The starting design is a 65-residue minibinder that meets its target, a DUF3885 domain-containing protein from Brucellaceae, with two helices and the loop between them. All structures here are computed, and every effect reflects a prediction of the interface rather than a measurement.

Target sequence: MRSTPFSQFWNSIYSGSLPLMYLLREEKRQQWVRFYALPEGKRYPSNVAEQQEVLERFNSIAAAIFNENEPLWLVSDTDTEKSATSKTLSFLRMGFKSSGIKTYFDNDGDKCKSRFLYKLDHWKSGAFDELFSLILHGKISGILFVNQKAQLFYVYDGGMDVILPDSLQLNHLKERFEQWRSPLLSGL

Starting design: MITVDEYRRREIARHERFLERYEATYGGISDGHPYVSRDDKRRNPLKVARARRLIPRYRRLLGLA

The binder's Arg14 and Arg21 in helix 1, and Lys47 and Arg50 in helix 2, form salt bridges with an acidic patch made of the target's Asp106, Asp108 and Asp110. The loop lies against the target's Tyr36 and Tyr156, and its backbone hydrogen-bonds to the target's Arg34 and Arg43. Early in helix 2, the binder's Arg38 pairs with the target's Asp157.

## Design 1

Pro34→Ala + Asp40→Glu looks like an improvement in predicted binding. In the loop, Ala34 gains a backbone hydrogen bond with the target's Gly41, plausibly because alanine has the amide hydrogen that proline lacks. In helix 2, Asp40 only grazes the target's Arg25, whereas the longer Glu40 forms a salt bridge with it and rests against the target's Tyr22. Either change could be responsible, and both enter the running best.

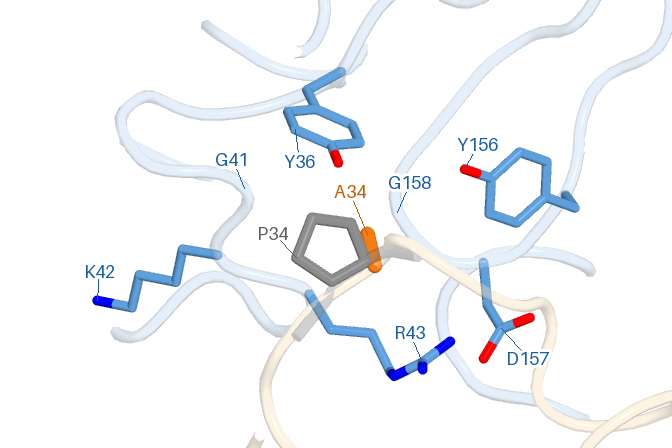
Pro34→Ala near the target's Tyr36, Gly41 and Tyr156, with the old side chain gray, the new one orange and target residues blue. Only one of the repeated predictions is pictured each time, with dashes for its possible hydrogen bonds; the text follows the consensus of the predictions, so the two can differ.

## Design 2

The model suggests that Arg14→Glu + Arg38→Lys + Asp39→Glu severely hinders recognition of the target. No reliable pose emerges, so only the old contacts can guide us. Arg14 pairs with the target's Asp110, where glutamate would probably be repelled. That is the likeliest culprit, though Lys38 may also disturb the pairing with the target's Asp157. Asp39 has little contact to lose.

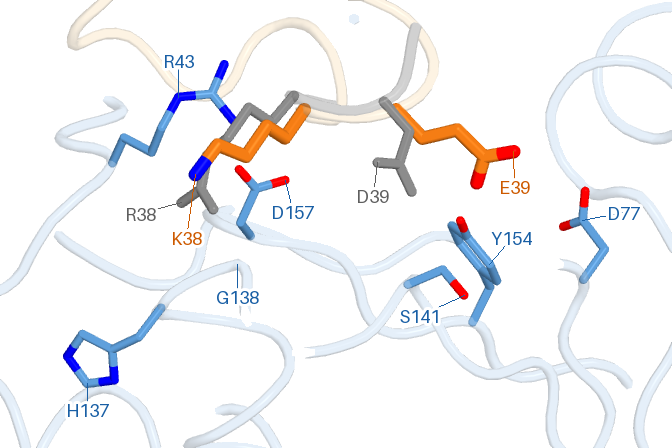
Arg38→Lys + Asp39→Glu near the target's Asp77, Tyr154 and Asp157.

## Design 3

Predicted binding after Asp31→Pro + Glu40→Asp + Arg50→Ile is worse than that of the running best. Pro31 gives up the loop's backbone hydrogen bond at that position to the target's Arg43. Asp40 still pairs with the target's Arg25 but leaves Tyr22, and Ile50 cannot replace the salt bridge to the target's Asp110. Any of these losses could contribute.

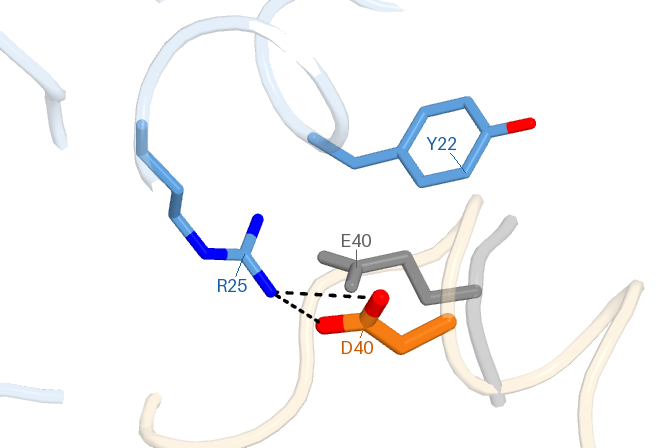
Glu40→Asp beside the target's Tyr22 and Arg25.

## Design 4

Basically, Gly32→Asp leaves predicted binding where it is. This loop position bonds to the target's Arg43 backbone to backbone, which aspartate also manages. The neighboring Asp31 loses its bond to that arginine at no evident cost.

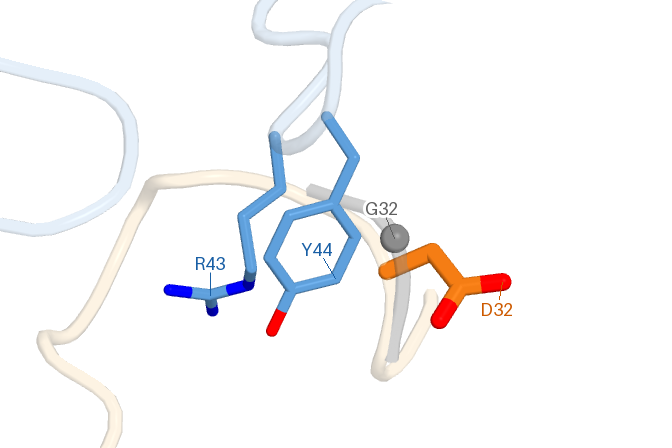
Gly32→Asp near the target's Arg43 and Tyr44.

## Design 5

Arg21→Ala + Arg38→Thr + Lys41→Arg looks like a wash in the prediction. Ala21 drops the salt bridge to the target's Asp108. Thr38 drops the one to the target's Asp157 but still hydrogen-bonds to it. Arg41 avoids the close approach that Lys41 makes to the target's like-charged Arg43. Losses and gains may cancel, or each may matter little.

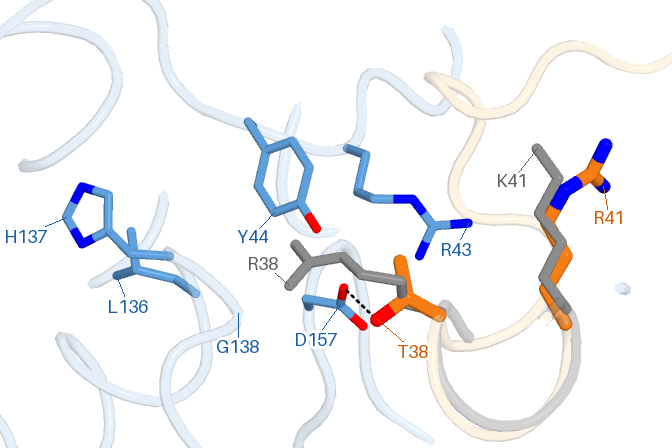
Arg38→Thr + Lys41→Arg near the target's Arg43 and Asp157.

## Design 6

The model suggests that Asp31→Ala has little effect on recognition. The backbone bond from position 31 to the target's Arg43 fades, while the binder's Arg38 picks up the target's Tyr44. As in design 4, that backbone bond seems dispensable.

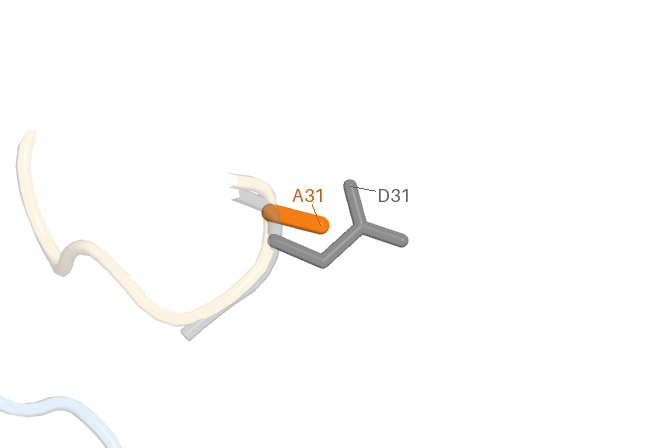
Asp31→Ala, with no target residue close enough to be drawn.

## Design 7

With Arg21→Lys, binding is predicted to be better than that of the running best. Both side chains reach from helix 1 to form a salt bridge with the target's Asp108, so the contacts do not explain the gain. Lys21 is carried forward.

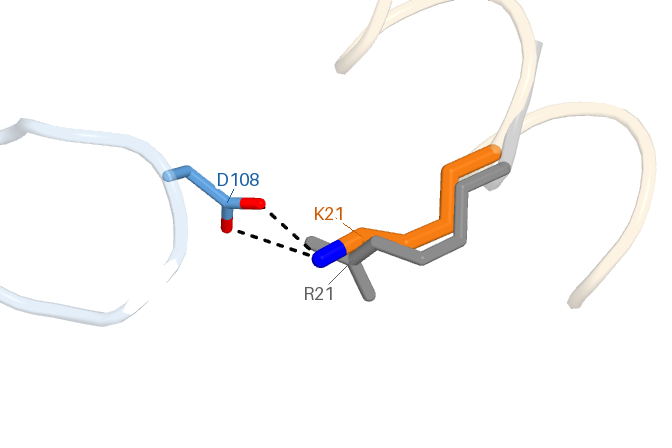
Arg21→Lys beside the target's Asp108.

## Design 8

Lys21→Asp + Arg38→Leu pushes predicted binding downward. Asp21 loses the salt bridge to the target's Asp108 and brings negative charge toward the acidic patch. Leu38 keeps only a backbone bond to the target's Asp157, giving up the salt bridge and the contact with Tyr44. Design 5 tolerates neutral residues at both positions, which makes the charge reversal the stronger suspect.

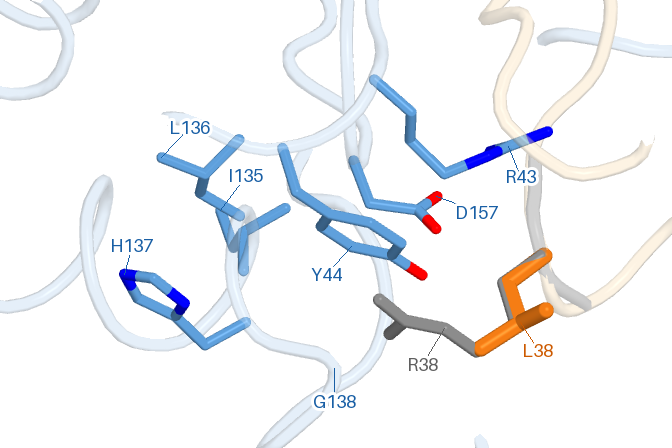
Arg38→Leu near the target's Tyr44 and Asp157.

## Design 9

Honestly, Val36→Ile looks like an even trade in the model. This loop residue holds the target's Arg43 through its backbone, and the bond survives. The extra carbon finds no new partner.

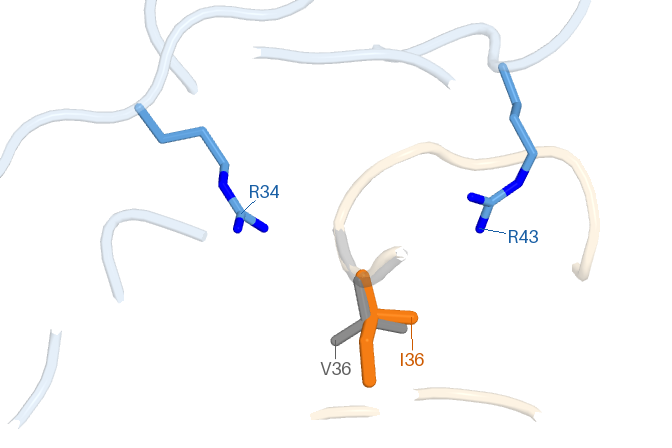
Val36→Ile near the target's Arg34 and Arg43.

## Design 10

The model suggests that Ala34→Leu hinders recognition. Ala34 nestles against the target's Tyr36, Arg43 and Gly158, with backbone bonds to Gly41 and Tyr156. Leu34 keeps none of this close contact, and the whole pose shifts. The site accommodates proline and alanine, so leucine is probably too bulky.

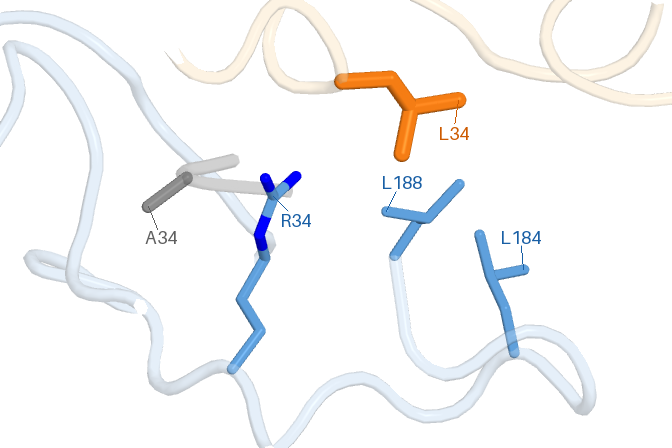
Ala34→Leu near the target's Arg34, Leu184 and Leu188, with the old binder laid onto the new pose.

## Design 11

Predicted binding after Arg14→Tyr + Ser37→Asn + Glu40→Gly falls far below that of the running best, and the model cannot place the binder with confidence. The changes remove Arg14's pairing with the target's Asp110 and Glu40's with the target's Arg25, and enlarge a residue lying against the target's Tyr156. Design 2 also replaces Arg14 and collapses, which implicates that arginine without isolating it.

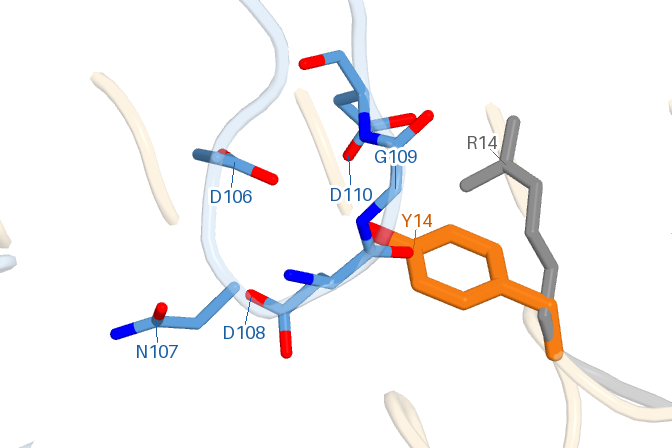
Arg14→Tyr near the target's Asp108, Gly109 and Asp110, with the variant laid onto the earlier design's pose.

## Design 12

His33→Phe + Glu40→Ser moves predicted binding down. In the loop, Phe33 reproduces histidine's contacts with the target's Tyr36, Gly41 and Arg43. Ser40, short and uncharged, loses both Arg25 and Tyr22 on the target, making it the likelier cause.

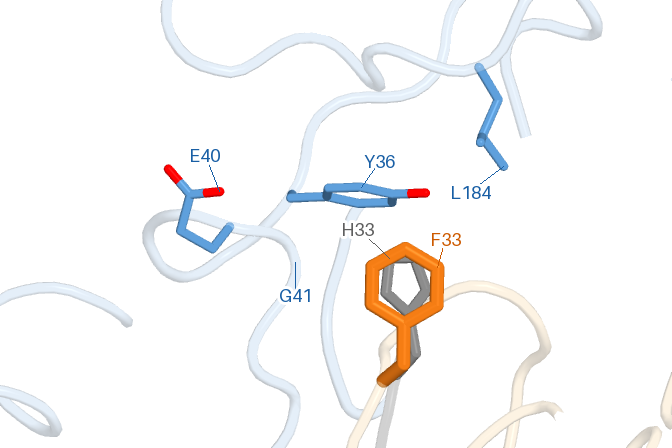
His33→Phe near the target's Tyr36, Glu40 and Gly41.

## Design 13

Lys21→Asp + Gly32→Asp looks like a step backward for predicted binding. Asp32 keeps the backbone bond with the target's Arg43, while Asp21 again loses the target's Asp108. Since Gly32→Asp alone is neutral in design 4, the acid at position 21 probably carries the cost.

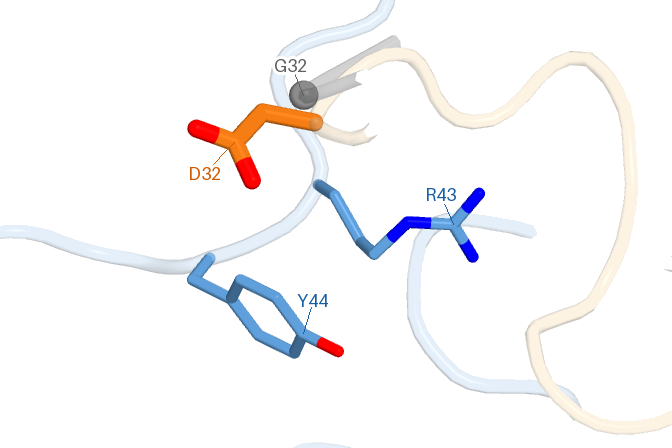
Gly32→Asp beside the target's Arg43 and Tyr44.

## Design 14

The model suggests that Gly32→Asp + Tyr35→Ala + Arg38→Gly greatly enhances recognition. Yet Asp32 loses its backbone bond with the target's Arg43, and Gly38 gives up the hold on the target's Tyr44 and Asp157. Ala35 retains tyrosine's contacts with the target's Arg34 and Leu188.

Elsewhere, the binder's Tyr26 now meets the target's Leu188, and His33 bonds to the backbone of the target's Glu40, while the binder's Glu40 slips off Tyr22. Shedding bulky side chains may let the loop settle better, but no single change can be credited. All three join the running best.

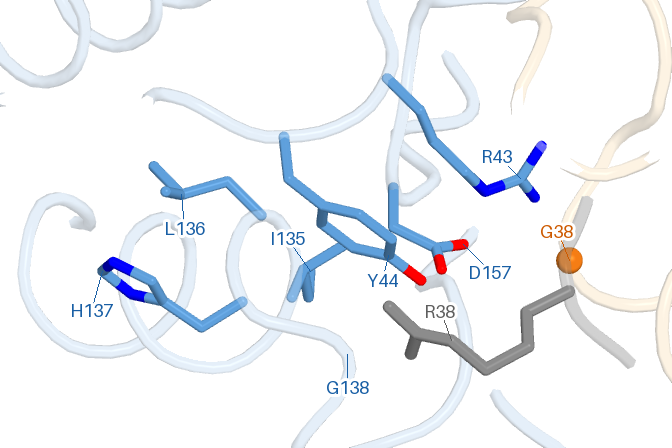
Arg38→Gly near the target's Arg43, Tyr44 and Asp157.

## Design 15

Binding after Arg43→Ile + Lys47→His is predicted to be far worse than that of the running best, with no trustworthy pose. In helix 2, the binder's Arg43 engages the target's Tyr22 and Asp106, and Lys47 bridges Asp106, Asp108 and Asp110. Isoleucine is nonpolar and histidine mostly neutral, so the pair probably leaves this acidic patch short of countercharge.

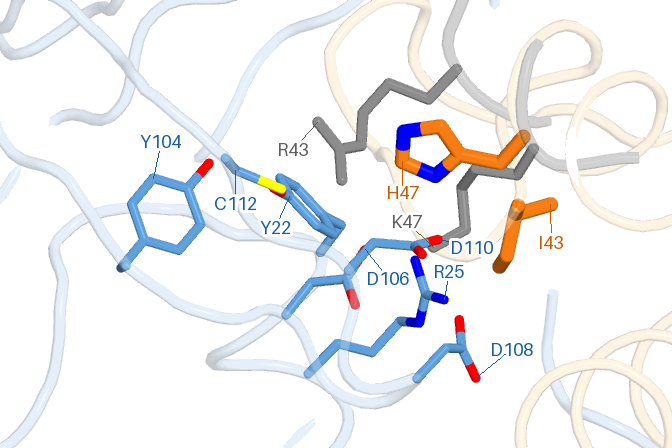
Arg43→Ile + Lys47→His near the target's Tyr22, Asp106, Asp108 and Asp110, with the variant laid onto the earlier design's pose.

## Design 16

Basically, Asp39→Ile moves predicted binding neither way. Both residues rest on the target's Tyr22. Isoleucine loses a hydrogen bond to the target's Tyr154 but also removes a negative charge near the target's Asp77, and these effects may offset each other. Asp39 stays.

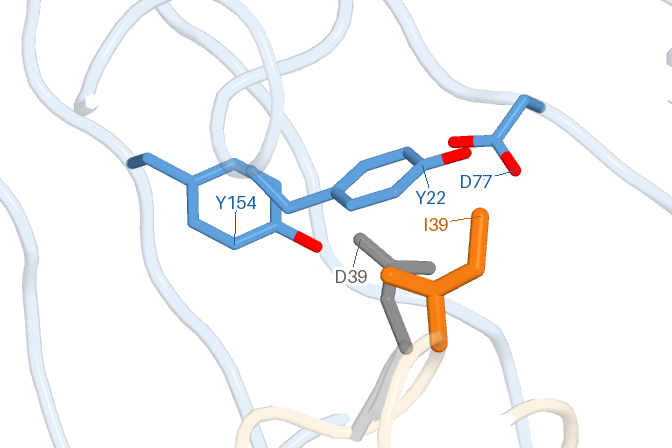
Asp39→Ile among the target's Tyr22, Asp77 and Tyr154.

## Design 17

Asp32→Leu looks like a wash in the model. Where aspartate only brushes the target, Leu32 leans on the target's Tyr44 and restores the backbone bond with its Arg43. The added contact brings no clear benefit, so Asp32 stays.

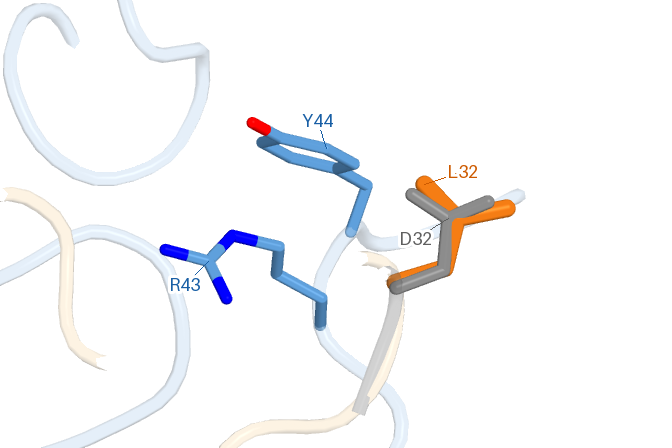
Asp32→Leu beside the target's Arg43 and Tyr44.

## What the target wants

The best overall is design 14, with a confidently modelled interface and predicted binding far better than at the start. It carries Arg21→Lys + Gly32→Asp + Pro34→Ala + Tyr35→Ala + Arg38→Gly + Asp40→Glu.

Its sequence is: MITVDEYRRREIARHERFLEKYEATYGGISDDHAAVSGDEKRRNPLKVARARRLIPRYRRLLGLA

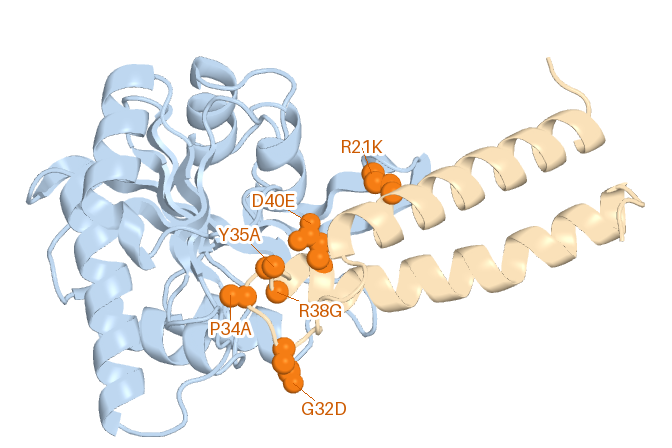
The whole final complex, with the target pale blue, the binder pale orange and side chains that differ from the start as orange spheres.

The predictions favor positive charge facing the target's Asp106, Asp108 and Asp110, supplied by the binder's Arg14, Lys21, Arg43 and Lys47. Lysine outperforms arginine at position 21, while the case for the others rests on combined changes. Glutamate appears to suit binder position 40, opposite the target's Arg25.

The loop works largely through its backbone, and the predictions favor keeping it compact: alanine at 34 and, as part of a combination, alanine at 35 with glycine just beyond the loop at 38. Binder positions 31, 32, 36 and 39 tolerate some variation. The predictions argue against acids facing the acidic patch, bulk at 34, shortening Glu40, and replacing Arg14 or the Arg43 and Lys47 pair.